Scientist: The target is a periplasmic mercury ion-binding protein from Pseudomonadota, and the binder is a nanobody, numbered sequentially along its chain.

Target: MKNLILIMSMFISFGVTAAEKTVTLDVPGMFCPTCPITVKKSLINVDGVKDVKVSLKDKTAIVTYEDEAADVEDLTFATENSGYPSTVRK

Starting design: QVQLVQSGGGLVQAGGSLRLSCAASVRISDDDVMGWYRQAPGKQRELVADILDDGPLIYADSGKGRFTISRDNAKNTVYLQMNRLKPEDTAVYYCHAVFMDDDLSEAWGQGTQVTVSS

Predicted structure:
Amino acid sequence: MKNLILIMSMFISFGVTAAEKTVTLDVPGMFCPTCPITVKKSLINVDGVKDVKVSLKDKTAIVTYEDEAADVEDLTFATENSGYPSTVRK
Amino acid sequence: QVQLVQSGGGLVQAGGSLRLSCAASVRISDDDVMGWYRQAPGKQRELVADILDDGPLIYADSGKGRFTISRDNAKNTVYLQMNRLKPEDTAVYYCHAVFMDDDLSEAWGQGTQVTVSS
Repeated sequence: MKNLILIMSMFISFGVTAAEKTVTLDVPGMFCPTCPITVKKSLINVDGVKDVKVSLKDKTAIVTYEDEAADVEDLTFATENSGYPSTVRK
Repeated sequence: QVQLVQSGGGLVQAGGSLRLSCAASVRISDDDVMGWYRQAPGKQRELVADILDDGPLIYADSGKGRFTISRDNAKNTVYLQMNRLKPEDTAVYYCHAVFMDDDLSEAWGQGTQVTVSS
């Protein structure tokens, strides 16, 4: 007489869907012709950033990012470290 | 690849005037910035002036009041009018553009010598 204990290990895989967010940064120090290039490079190098659209005329950067990998403070820190302090619009 | 083709320049007496032109091979949009840099012997390249579609953004102090930047978007061309030239204005002048496309394409003209004799 033997009791057979079957331990069934259930592996539950939850897919984490990365949520993308888009924010507009005001970058008032972008006066020079090459300023947009520096700002874009500083932002695109942040882990989790997917897209950066810069406008010299509007002095803005529109950033699309994964909110699990980056937050807004990571973005403003990156532009500040490149010499272009920014603030989140609204 | 975007090409900037410069014309103008040359030798001029102090107090004289020159007009530099720079034509782009592609359409210049209202968000694109164009400008002029110069490099004198033994010096670093410096911004002279830049312009958006609604007017000049920056004039460097060295040419302020003597130099005028303008652009004609229909001709894809930027101009630098240089008046009351001084020997200190002697340099190679470069047209420059940054296009507000997805790549932030950057282009430089071939350079033109401006020589101001006393």

Where is the site?

Colleague: It spans the target's F31 to K40 and V54 to D58, combining hydrophobic side chains with lysines. Structures and outcomes alike are computed predictions, with no binding measured.

Scientist: The first step replaces binder D to R at position 31, V to S at position 33 and L to F at position 57. What happens?

Colleague: Predicted binding is essentially unchanged, so the start remains the current lead. In CDR1, R31 gains a hydrogen bond to target S55 and a salt bridge to D58, while S33 loosens contact with P33 and L56. In CDR2, F57 reaches beyond L56 to F31 and C32. These effects may cancel.

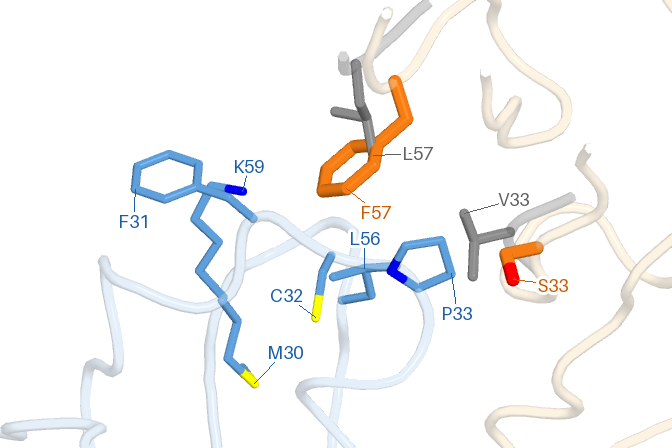
Positions 57 (L to F) and 33 (V to S) near target F31, P33 and L56, with old side chains gray, new ones orange and target residues blue. Dashes in these pictures mark polar contacts in a single prediction; a bond that most other predictions lack is treated as absent in the text.

Scientist: What about V to S at position 33, D to G at position 53 and M to E at position 100?

Colleague: That is a predicted gain, and all three carry forward. The pose shifts. In CDR3, M100 lay against target P36 and L56, whereas E100 hydrogen-bonds to L56's backbone. S33 keeps only target P33, and G53 gives up a salt bridge to K57. No replacement can take sole credit.

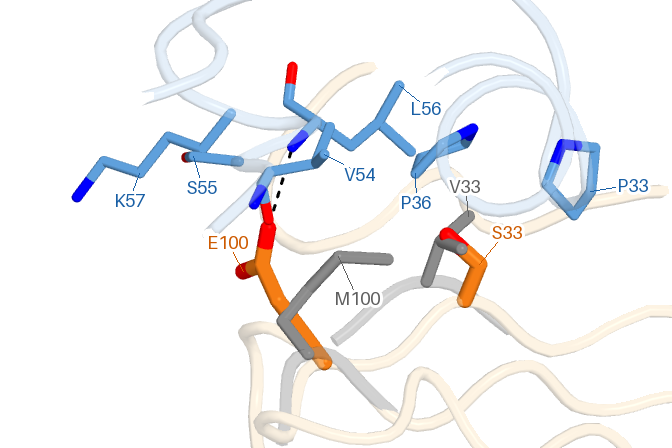
Positions 100 (M to E) and 33 (V to S) near target P33, S55 and L56.

Scientist: And D to R at position 31 alone?

Colleague: It is predicted to bind far better and becomes the current lead. D31 only grazed target K57, and R31 has no stable contact. Elsewhere, target K40 swaps a hydrogen bond with binder D102 for a salt bridge with D103, which may contribute.

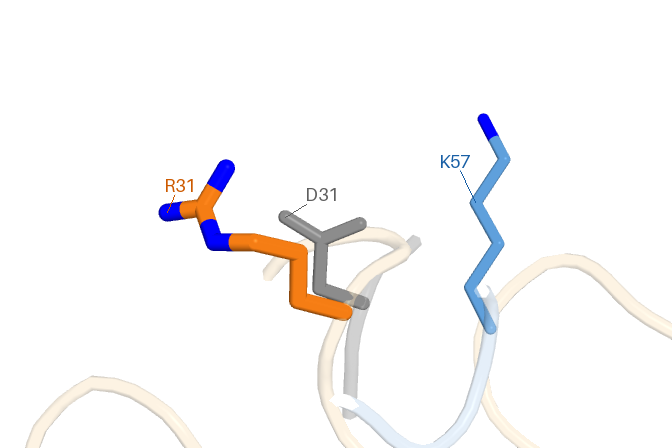
Position 31 (D to R) near target K57.

Scientist: D to S at position 54, in CDR2?

Colleague: A large predicted loss, so D54 stays. It rested against target K57 and formed a salt bridge. Short, neutral serine does neither and the pose shifts, suggesting that the charge pair helps position this design.

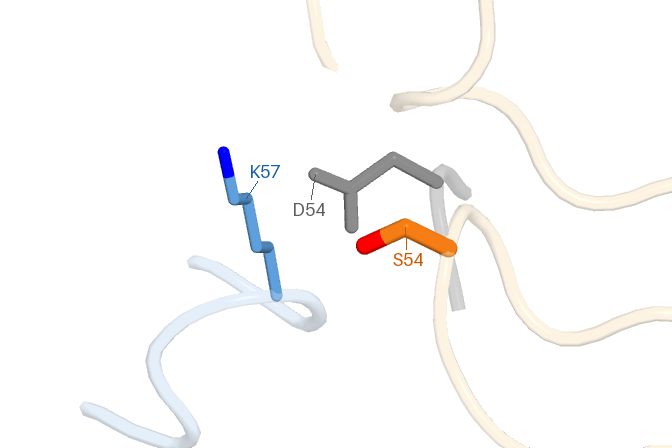
Position 54 (D to S) near target K57.

Scientist: In CDR3, D to S at position 103 with E to D at position 106?

Colleague: The pair is predicted to bind much worse and is dropped. D103 paired with target K40, and E106 lay against I37. Losing charge or reach could matter, but the variant has no reliable placement to inspect.

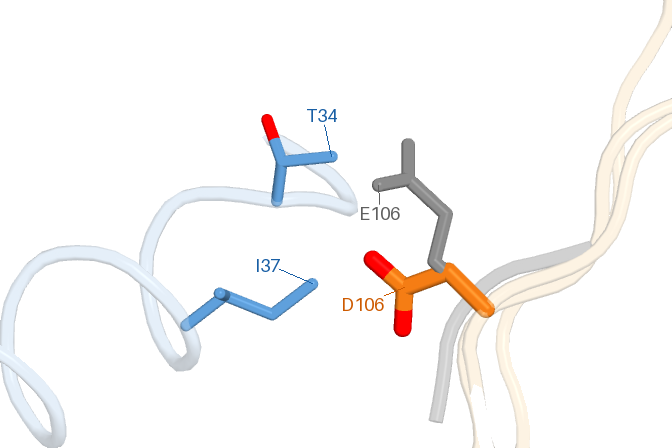
Position 106 (E to D) near target T34 and I37, with the variant overlaid on the earlier pose.

Scientist: S to V at position 33, E to M at position 100 and L to I at position 104?

Colleague: The predicted loss is large, so the current lead stands. No dependable pose emerges. Methionine cannot match E100's hydrogen bonding, and isoleucine's earlier branching may fit poorly where L104 met target P36, I37, K40 and V54. Valine also adds bulk beside target P33.

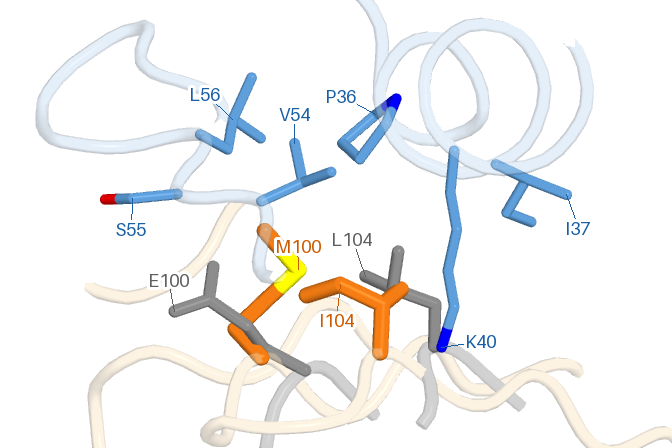
Positions 104 (L to I) and 100 (E to M) near target P36, I37, K40 and L56.

Scientist: D to E at position 50, L to I at position 104 and E to D at position 106?

Colleague: These are predicted to bind far worse and are discarded. Binder D50, in CDR2, sat against target P33, while L104 and E106 shared I37. Each replacement preserves chemistry but alters shape, so fit may matter, though the pose is too uncertain to say where.

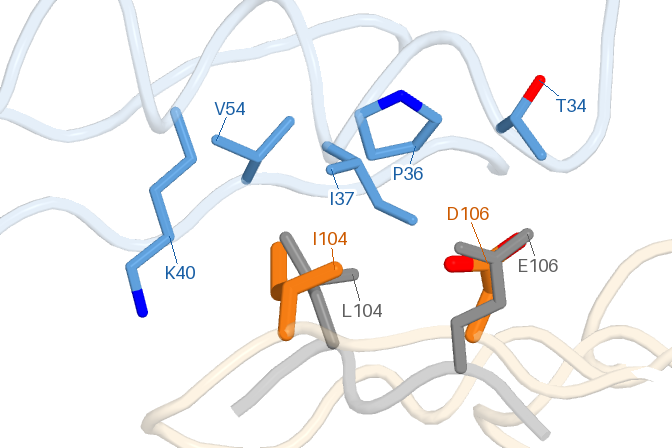
Positions 104 (L to I) and 106 (E to D) near target P36, I37 and K40.

Scientist: Aspartate at three places: R to D at position 31, G to D at position 53 and E to D at position 100?

Colleague: Predicted binding falls sharply, and none is kept. No trustworthy pose remains. This undoes the favorable arginine, adds charge where G53 brushed target L56, and shortens the side chain that reached L56's backbone. Any could contribute.

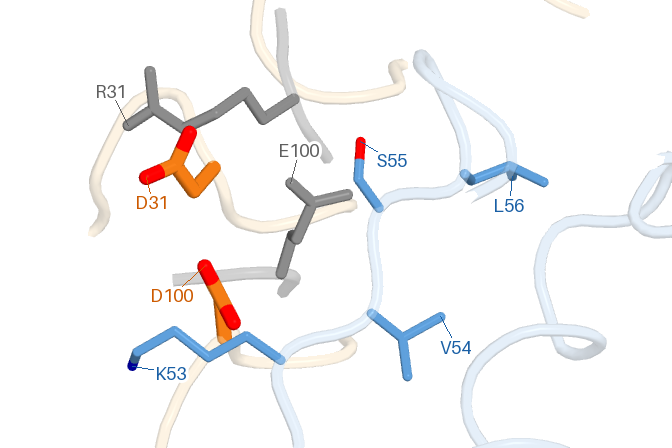
Positions 100 (E to D) and 31 (R to D) near target S55 and L56.

Scientist: L to W at position 52, in CDR2?

Colleague: It brings a large predicted loss, so leucine stays. L52 lay against target C32 and P33, but tryptophan meets L56 instead. Binder S33 and V98 lose P33, and D54 no longer rests on K57. The bulky ring may disturb the fit, despite new R31 bonds to target S55 and D58.

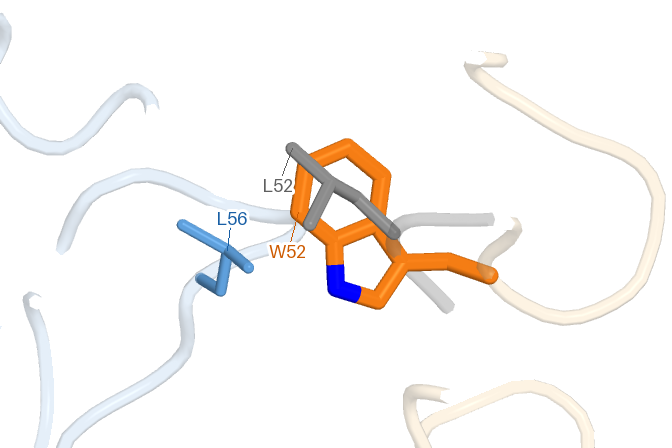
Position 52 (L to W) near target L56, with the old binder overlaid on the new pose.

Scientist: G to E at position 55 and D to N at position 101?

Colleague: This is predicted to bind better and becomes the current lead. Neither position, in CDR2 and CDR3 respectively, holds a steady contact before or after, so the effect may be indirect. Binder R31 now hydrogen-bonds to target S55 and lies against K57 despite their like charges, while S33 and L52 pull away from P33.

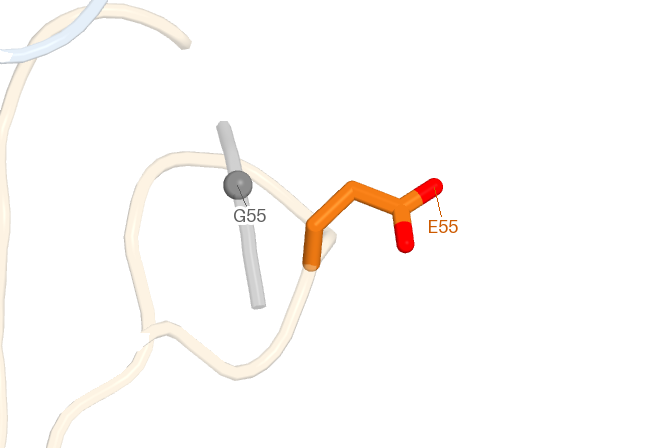
Position 55 (G to E), with no target residue close enough to draw.

Scientist: D to E at position 30 and E to L at position 100?

Colleague: A steep predicted loss, and both are rejected. In the current lead, CDR1's D30 pairs with target K57 and E100 hydrogen-bonds to S55. Glutamate keeps position 30's charge, whereas leucine cannot make E100's bond, but an unreliable pose leaves the cause open.

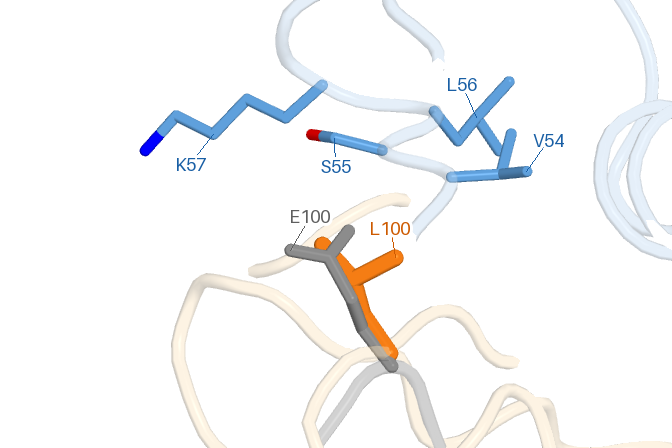
Position 100 (E to L) near target S55 and L56, with the variant overlaid on the earlier pose.

Scientist: E to Y at position 100 by itself?

Colleague: Tyrosine is predicted to bind much worse, so E100 remains. The variant finds no convincing placement. This isolates the position, suggesting that a bulky, neutral ring cannot substitute for a flexible carboxylate beside target S55.

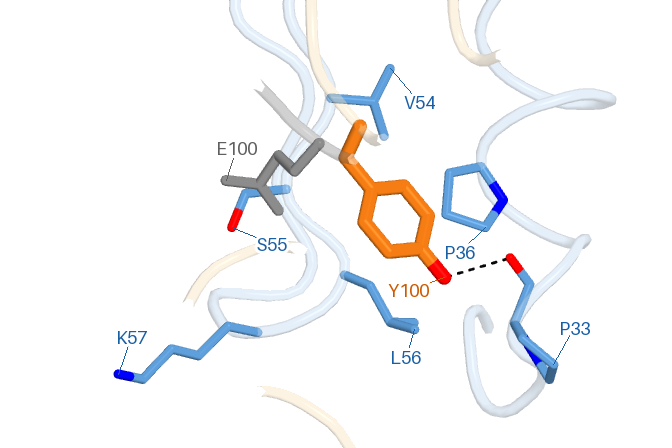
Position 100 (E to Y) near target P36, S55 and L56.

Scientist: D to N at position 30, L to V at position 57 and D to N at position 103?

Colleague: Together they give a large predicted loss and are set aside. The neutral asparagines lose the salt bridges to target K57 and K40, and shorter V57 no longer reaches C32 and P33. Their separate costs are unknown.

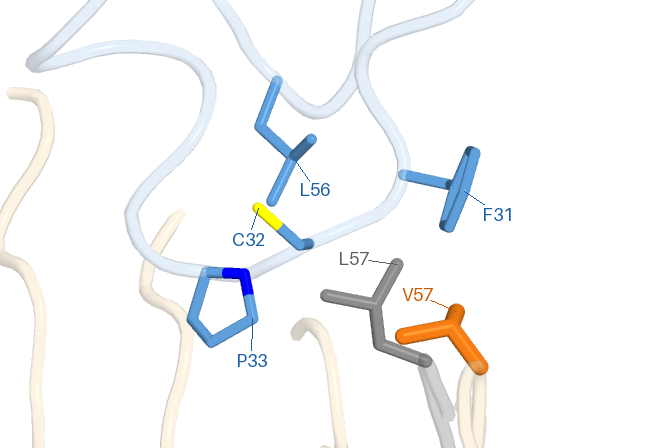
Position 57 (L to V) near target C32 and P33.

Scientist: S to G at position 33?

Colleague: Glycine is predicted to bind far worse, so serine stays. Both only skim target P33. However, binder L47, in the framework, loses P33 and L57 loses C32, while V98 gains P33. Added backbone flexibility might unsettle these neighbors.

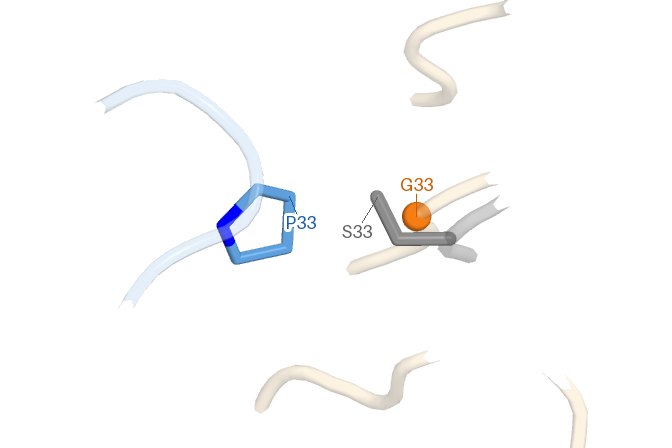
Position 33 (S to G) near target P33.

Scientist: E to F at position 100 with S to L at position 105?

Colleague: The predicted loss is severe, and the current lead is unchanged. No credible pose appears. Phenylalanine cannot supply E100's bond to target S55, consistent with the tyrosine result. S105 had no steady contact, and leucine's effect there is unresolved.

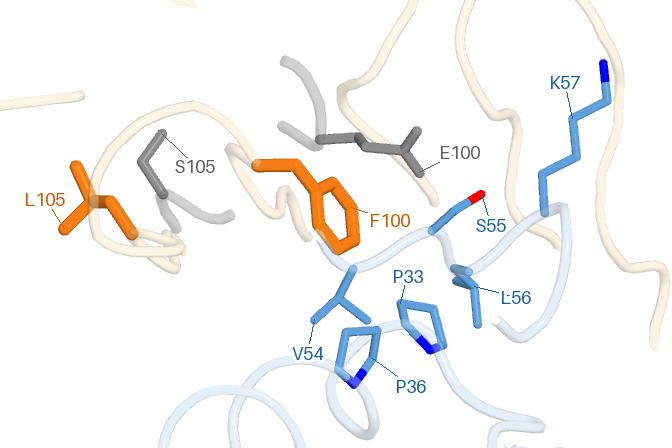
Positions 100 (E to F) and 105 (S to L), with target P36, S55 and L56.

Scientist: D to A at position 50 and L to W at position 104?

Colleague: That variant is predicted to bind much worse and is not kept. Alanine shrinks the side chain against target P33, and tryptophan may crowd P36, I37 and K40, where leucine sat. Without a reliable pose, these remain inferences.

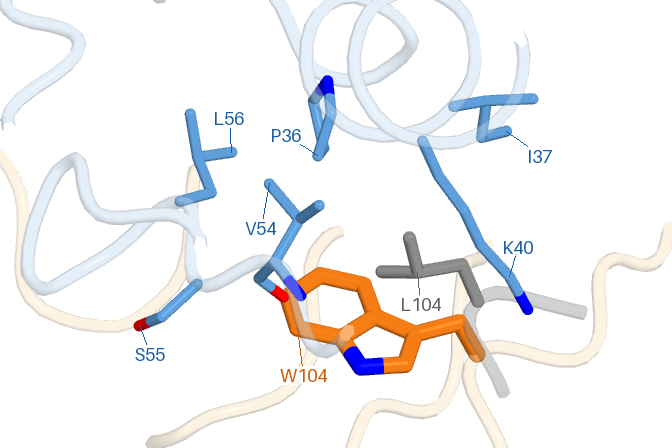
Position 104 (L to W) near target P36, I37 and K40, with the variant overlaid on the earlier pose.

Scientist: Which design is best overall?

Colleague: The one carrying R31, S33, G53, E55, E100 and N101. It has a confidently modelled interface and is predicted to bind far better than the start.

Final design: QVQLVQSGGGLVQAGGSLRLSCAASVRISDRDSMGWYRQAPGKQRELVADILGDEPLIYADSGKGRFTISRDNAKNTVYLQMNRLKPEDTAVYYCHAVFENDDLSEAWGQGTQVTVSS

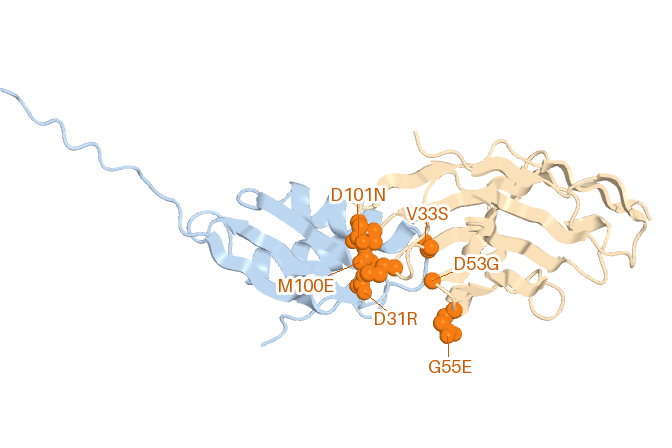
The final complex, with the target pale blue, the binder pale orange and side chains that differ from the start as orange spheres.

Scientist: So what does this target want?

Colleague: The predictions favor modest hydrophobic side chains flanked by charged ones. Binder L47 and L57, with D50, cover target P33; L52 meets L56 and K57; and V98, L104 and E106 cover I37. Acidic D30 and D103 pair with target K57 and K40, though these positions change only alongside others. R31 reaches target S55 and D58, and E100 also bonds to S55.

Single replacements most clearly support R31, S33, L52, D54 and E100, although D54's salt bridge is absent from the final model. The predictions argue against bulky rings at positions 52 and 100, glycine at 33, and stripping acids that face the target's lysines.